# Fitting a nanobody to a fibronectin type-III domain-containing protein

How do you cover a hydrophobic surface that has charged groups beside it? This site, on a fibronectin type-III domain-containing protein from Marinilabiliaceae, has valine, leucine and aromatic side chains on its strands, with aspartates and an arginine in neighbouring loops. A binder has to bury the nonpolar surface while leaving those charges either paired or hydrated.

Target sequence: MEKTKYWLMALVITVLLGCEKMEDNYEQYISHRIYSPKVMDLTAHIGYKTALLEWTNPAGDMAQKIEIVYDDVLIHSEELISSYQLTDLELKGYQVFVYTIDQHGNRSVPAQVYIFPSGEEE

Starting nanobody: DVQLVESGGGLVQPGGSLRLSCAYSGSGFRLKFMDWYRQAPGKERELVAGIFVRSTNYADSTNYADSVKGRFTISRDSAKNTVYLQMNSLKPEDTAVYYCNAIFKDSSDAYMYWGQGTQVTVSS

A model of the two together, with the target as the first chain:
């Protein structure tokens, strides 16, 4: 009786885990579709009213495109670039976001870097 | 915190129209992206249409999946804190749960939120 009761409790848990398995299969399809993989090691090299952004793209073939966002500027690349130079910047702070885009159009969690371009002319 | 509420789903005949709404609320954050995704049973969630929100001096930028170009229109009413997806010439293959996805930013960070979804069924 106790074994049967625990077996039924395990069955109920397994059915709930079966729902979680369906959600796990669903999540397997969704989690990677919801979020593209994120870039790593995003850095900026400051110049006169410029900033050279560099990063490491994620491994694998999921990420296919890059978007860079600061203020009202959206830069879209159809290629998985690993660097981009911002030009004609104002002498103020910018929070810069870098996203990858996967084959289904999902955007990654952004990497971000703060920049303040140099005002020193050559 | 931010809340996203989708509405406007339902049952419609092929060739019909629906307008989905994604109402957003929250304090201290500014909307930067609002996207509509859809997921049919057994399929991966896919982008349908998106909006990149710009300041009042600039028009928003929109993009569409090829499968919906010319049939669907995304738009924003900032006074109502709502993004719309007008879906015309609906086909059975448009049947899915539709989700809004938003990216907000404050001065230093970006935050991503998903709505709960609204069902669209295109069937005779």
């Amino acid at each position: 009786m106790e074994k049967t009761k625990y077996w039924l409790m395990a069955l109920v848990i397994t059915v709930l885990l079966g729902c979680e398995k369906m959600e796990d299969n669903y999540e397997q399809y969704i989690s990677h579709r919801i979020y593209s993989p994120k870039v790593m090691d995003l850095t900026a090299h400051i110049g006169y009213k410029t900033a050279l952004l560099e990063w490491t793209n994620p491994a694998g073939d999921m990420a296919q495109k890059i978007e860079i966002v600061y203020d009202d500027v959206l830069i879209h690349s159809e290629e998985l670039i690993s660097s981009y130079q911002l030009t004609d910047l104002e002498l103020k702070g910018y929070q810069v976001f870098v996203y990858t885009i996967d084959q289904h159009g999902n955007r990654s969690v952004p990497a971000q870097v703060y920049i303040f371009p140099s005002g020193e002319e050559e | 915190d931010v809340q996203l509420v989708e509405s406007g789903g339902g049952l419609v005949q092929p060739g019909g129209s629906l307008r989905l709404s994604c109402a957003y609320s929250g304090s201290g954050f500014r909307l930067k992206f609002m996207d509509w995704y859809r997921q049919a049973p057994g399929k991966e969630r896919e982008l349908v249409a998106g909006i990149f929100v710009r300041s009042t001096n600039y028009a928003d930028s929109t993009n569409y999946a090829d499968s919906v170009k010319g049939r669907f229109t995304i738009s924003r009413d900032s006074a109502k804190n709502t993004v719309y997806l007008q879906m015309n010439s609906l086909k059975p293959e448009d049947t899915a749960v539709y989700y809004c996805n938003a990216i907000f930013k404050d001065s230093s960070d970006a935050y991503m939120y998903w709505g709960q979804g609204t069902q669209v069924t295109v069937s005779s």

Nothing here was measured: structures and binding outcomes alike are computational predictions. Numbering runs sequentially along each chain rather than following an antibody scheme. Each step alters the template, meaning the best nanobody so far.

## Step 1: K32L and S107H

Binder K32, in CDR1, forms a salt bridge with target D72 and a hydrogen bond to the target D71 backbone. Binder S107, in CDR3, has no steady contact. Together, K32L and S107H are predicted to improve binding greatly.

The pose shifts, with L32 resting against target V69 and H107 grazing target Q95. Leucine plausibly suits this nonpolar strand better than lysine, but neither change is tested alone. Both enter the template.

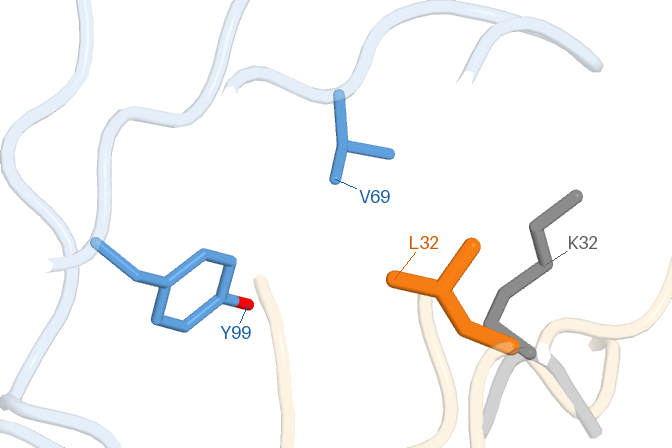
K32L near target V69 and Y99, with the old binder laid onto the new pose, the old side chain gray, the new one orange and target residues blue. These views use one predicted model apiece and draw its polar contacts as dashes; some don't hold up in repeat predictions, and the text doesn't count them.

## Step 2: R30K

In the template, CDR1 residue R30 forms a salt bridge with target D72. After R30K, the modelled complex stays about as stable as before.

The pose shifts and K30 finds no lasting partner. A positive charge near the acidic loop may be enough without a fixed pairing. The template keeps R30.

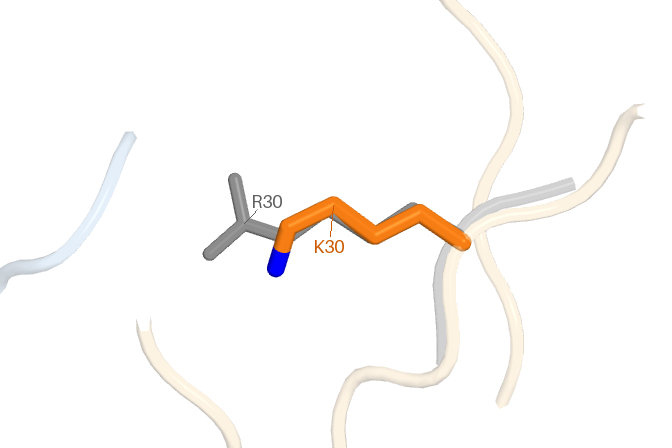
R30K, with the old binder laid onto the new pose and no target residue close enough to draw.

## Step 3: Y58R

Binder Y58, in CDR2, lies against target D72. Y58R makes predicted binding essentially no different.

R58 only brushes that aspartate, while binder T56 gains backbone and side-chain hydrogen bonds to it. The loss and gain may cancel, and Y58 stays.

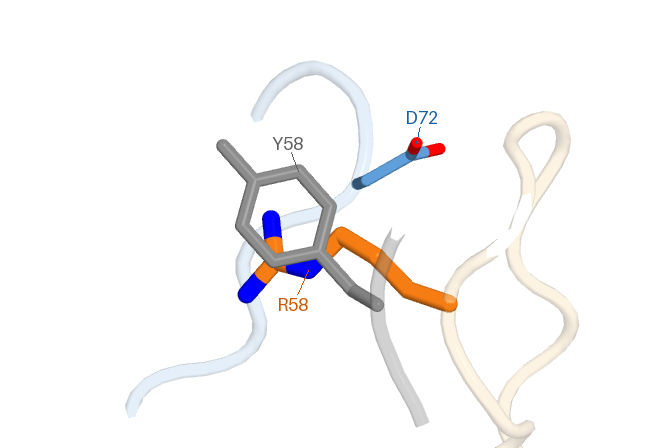
Y58R beside target D72.

## Step 4: A110D

Binder A110, in CDR3, sits against target F97. In the model, the A110D variant seems to bind far less strongly than the template.

D110 hydrogen-bonds to target Y99 and meets target P110, but the pose shifts, separating binder L32 from target V69 and binder Y58 from target D72. A carboxylate probably fits poorly where a methyl group met an aromatic ring. A110 stays.

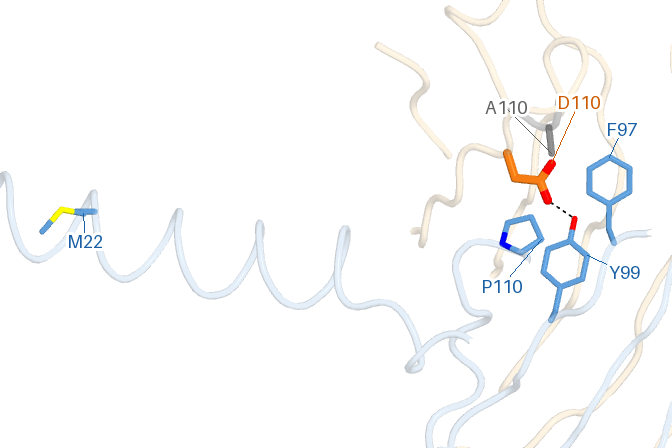
A110D with target M22, F97, Y99 and P110.

## Step 5: D109N

Binder D109, in CDR3, makes only glancing contact with target F97 and Q112. With D109N in place, predicted binding rises.

N109 hydrogen-bonds to target Q112. A neutral amide can both donate and accept hydrogen bonds and is cheaper to desolvate than a carboxylate, which may help in this pose. D109N is carried forward.

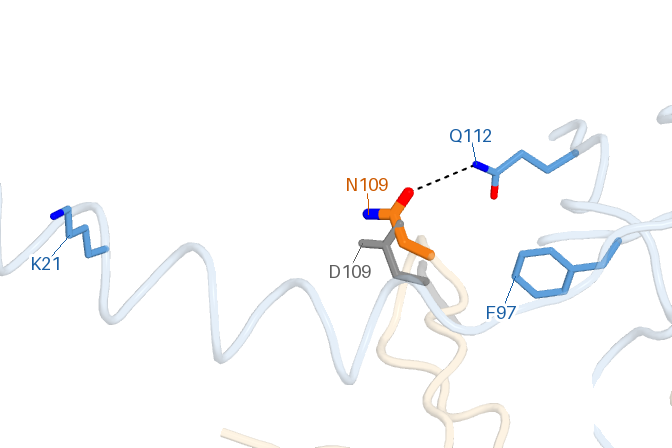
D109N with target K21, F97 and Q112.

## Step 6: S55A and Y113F

Binder S55, in CDR2, hydrogen-bonds to target D72 through both backbone and side chain, while CDR3 residue Y113 has no steady target contact. The S55A/Y113F variant is expected to bind far less avidly than the template.

A55 keeps only the backbone bond, and F113 gains no contact. Losing the serine hydroxyl is a plausible cause, although Y113F could contribute. Neither is kept.

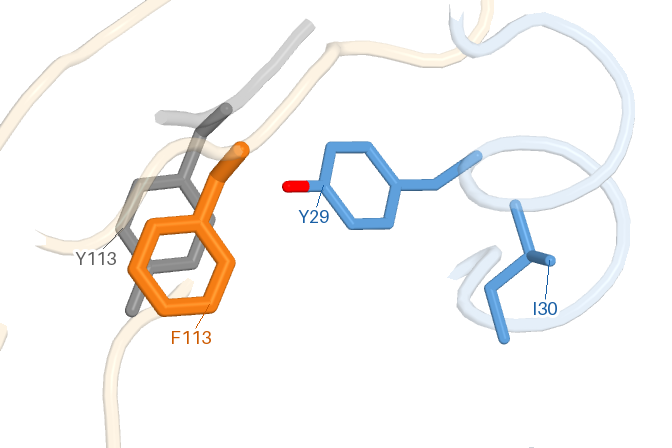
Y113F with target Y29 and I30.

## Step 7: R30N

Binder R30 still pairs with target D72. R30N weakens predicted binding.

N30 holds no steady contact. Lysine also lost the bridge but was tolerated, so the likely difference is that asparagine gives up the positive charge too. R30 stays.

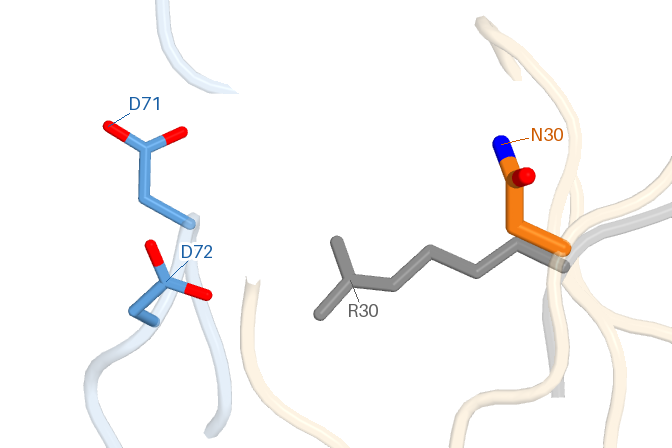
R30N near target D71 and D72.

## Step 8: F52V

Binder F52, in CDR2, spans target V69, D72, V73 and L74. Owing to F52V, the modelled complex weakens sharply.

No reliable pose emerges, so new contacts cannot be assigned. Valine is probably too short to cover the patch under the ring. F52 stays.

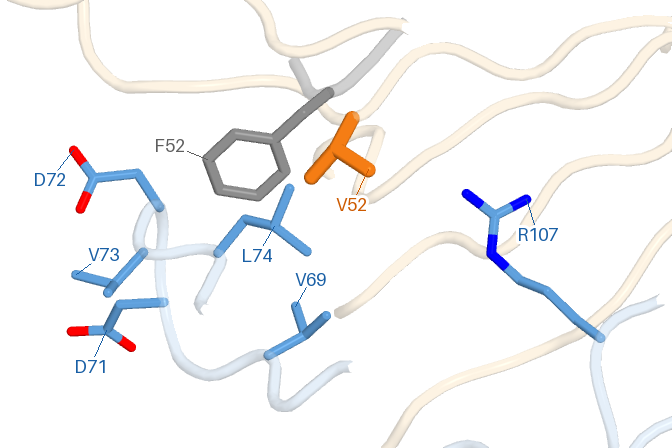
F52V with target V69, D71, D72, V73, L74 and R107.

## Step 9: S55T

Binder S55 holds target D72 through its backbone and hydroxyl. S55T makes computed binding weaker.

T55 preserves those bonds, so they do not explain the loss. The pose shifts, perhaps to accommodate the added methyl group. The template keeps serine.

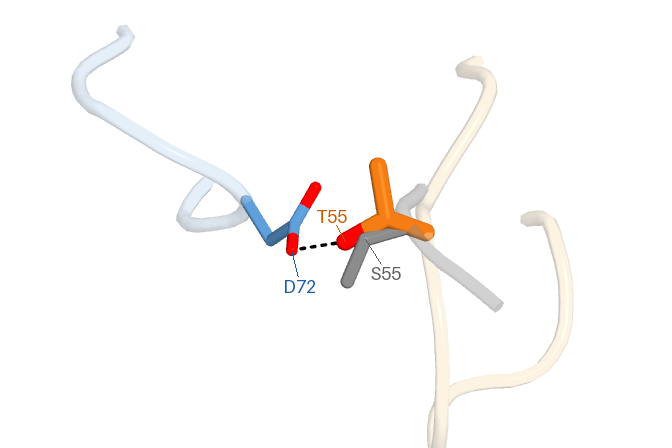
S55T beside target D72.

## Step 10: K105T

Binder K105, in CDR3, has no consistent partner on the target. The K105T variant seems, by prediction, to bind more strongly than the template.

The pose shifts and T105 just reaches target F97. So light a contact explains little, though removing a long, charged side chain near the aromatic surface may help. K105T joins the template.

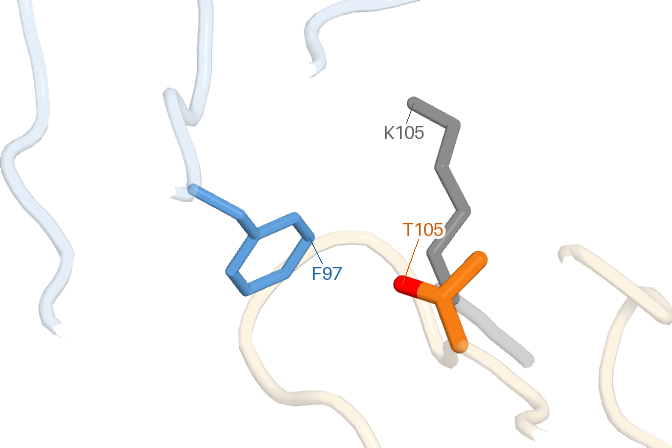
K105T near target F97.

## Step 11: R30Y and L32I

Binder R30 now hydrogen-bonds to the target D71 backbone as well as pairing with target D72, and binder L32 rests on target V69. With R30Y and L32I in place, predicted binding falls steeply.

In the shifted pose, Y30 has no stable contact and I32 only skims the valine. Lost charge, poorer packing by a beta-branched side chain, or both could be responsible. Neither change is kept.

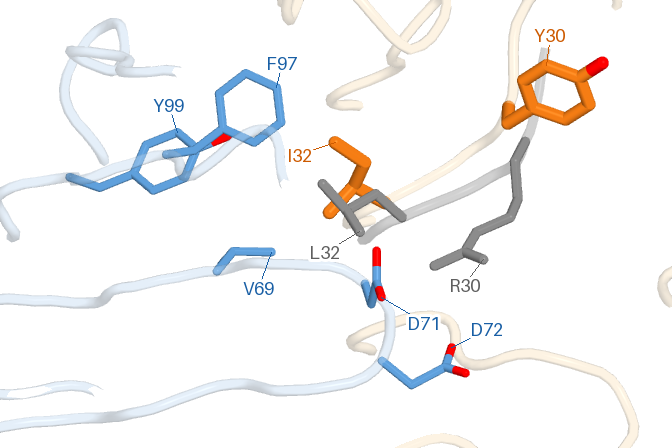
L32I and R30Y with target V69, D71, D72, F97 and Y99.

## Step 12: N109D

This change restores the starting aspartate where binder N109 hydrogen-bonds to target Q112. The N109D variant is expected to bind about as well as the template.

The pose shifts, and this time D109 also bonds to the glutamine. Asparagine's earlier advantage therefore appears to depend on context, since the template has acquired K105T in between. N109 stays.

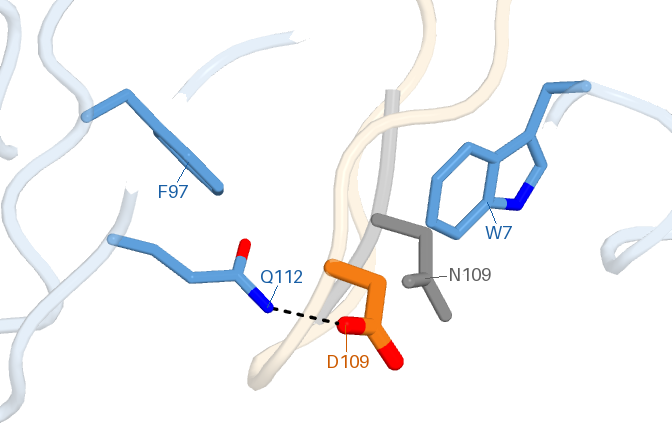
N109D with target W7, F97 and Q112.

## Step 13: S108E

Binder S108, in CDR3, hydrogen-bonds to target Q95 through its backbone. S108E has no appreciable effect on predicted binding.

E108 keeps that bond, and its backbone also reaches target Q112. With the main chain making the contacts, the side chain probably matters little. S108 stays.

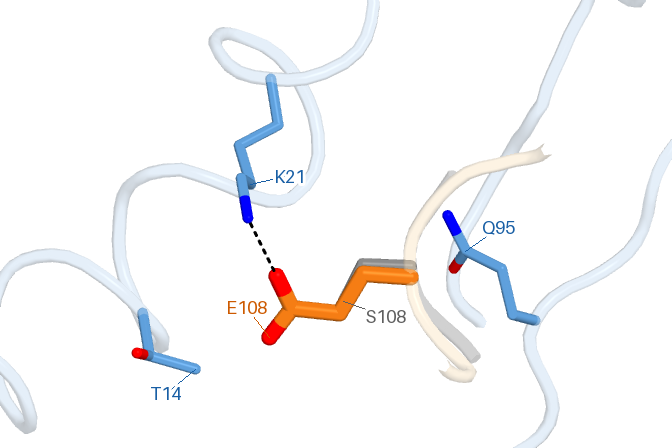
S108E with target T14, K21 and Q95, the old binder laid onto the new pose.

## Step 14: T105M

Binder T105 lightly touches target F97. Owing to T105M, the complex is predicted to weaken.

M105 actually sits more fully against the ring, so the contacts alone do not account for this. Threonine fares better than both lysine and methionine, suggesting a cost for long, flexible side chains here, charged or not. T105 stays.

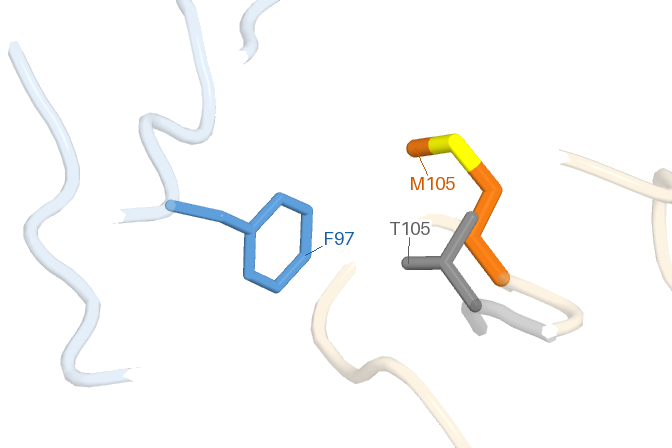
T105M beside target F97.

## Step 15: F52G and Y113M

Binder F52 covers target V69, D72, V73 and L74, while binder Y113 still lacks a steady partner. F52G with Y113M makes predicted binding much weaker.

The variant cannot be placed on the target with confidence. Removing the phenyl ring is the likely cause, given F52V, but the effect of Y113M is not separated. Both changes are dropped.

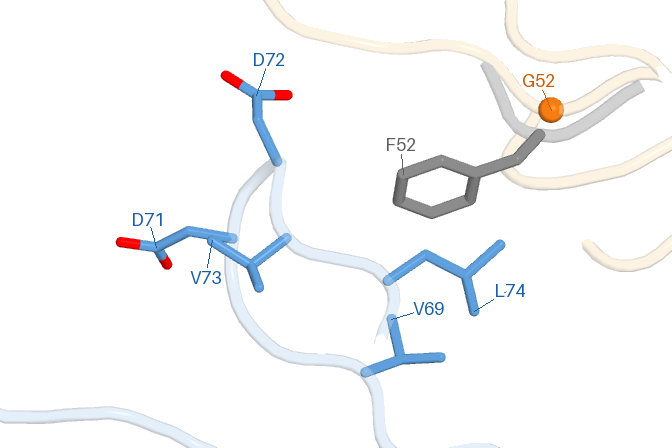
F52G with target V69, D71, D72, V73 and L74, the variant laid onto the earlier design's pose.

## Step 16: Y58F

Binder Y58 leans on target D72. In the model, the Y58F variant seems to bind about as strongly as the template.

F58 makes the same contact, so the hydroxyl looks dispensable. The template is unchanged.

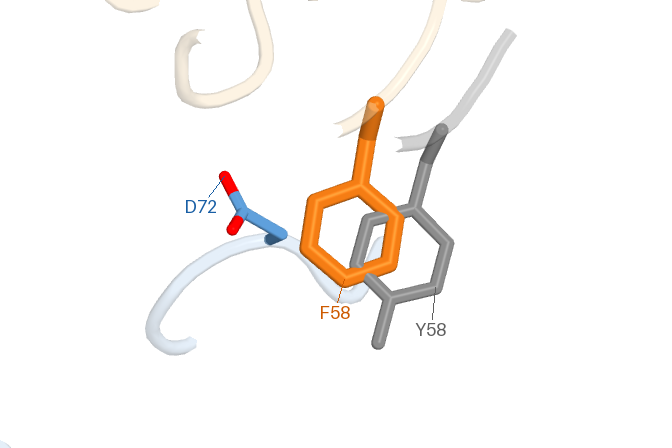
Y58F beside target D72.

## Step 17: D35N

Binder D35, in CDR1, forms a salt bridge with target R107. With D35N in place, computed binding stays level.

N35 hydrogen-bonds to the same arginine, which suggests that a neutral polar partner is sufficient. D35 stays.

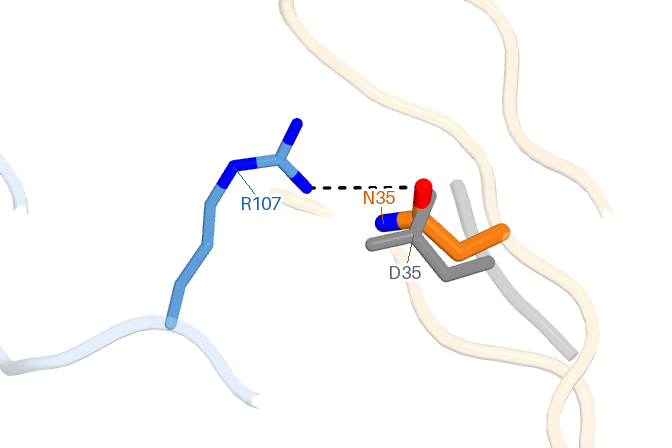
D35N beside target R107.

## What this target wants from a binder

The best design carries K32L, K105T, S107H and D109N. It has a confidently modelled interface and is predicted to bind far better than the starting nanobody.

Final sequence: DVQLVESGGGLVQPGGSLRLSCAYSGSGFRLLFMDWYRQAPGKERELVAGIFVRSTNYADSTNYADSVKGRFTISRDSAKNTVYLQMNSLKPEDTAVYYCNAIFTDHSNAYMYWGQGTQVTVSS

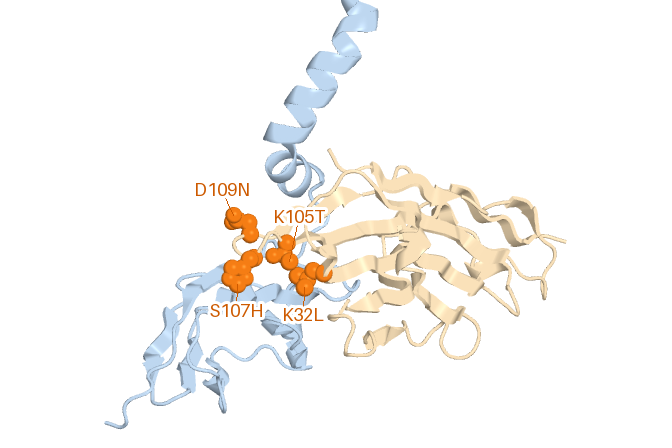
The whole final complex, with the target pale blue, the binder pale orange and side chains that differ from the start as orange spheres.

The predictions favor hydrophobic cover over target V69 and L74, with a large ring at binder position 52. Binder F33 and L32 share that patch, although F33 is never varied and leucine's benefit is seen only alongside S107H. Around target D72, they favor serine at binder position 55 and a positive charge at 30.

Near target F97, they favor compact, uncharged CDR3 side chains: alanine at 110 and threonine at 105. Binder positions 35 and 109 accept either aspartate or asparagine in the final template, partnering target R107 and Q112 respectively. Binder positions 58 and 108 tolerate the changes tried. Framework residues Y37, E44 and L47 meet the target loop from H104 to N106, but their importance is untested.

On the binder, the predictions argue against shrinking F52, replacing S55, neutralizing R30, putting aspartate at 110 or lengthening the side chain at 105. A new contact alone is a poor guide, since both A110D and T105M add contact locally and are still predicted to bind more weakly.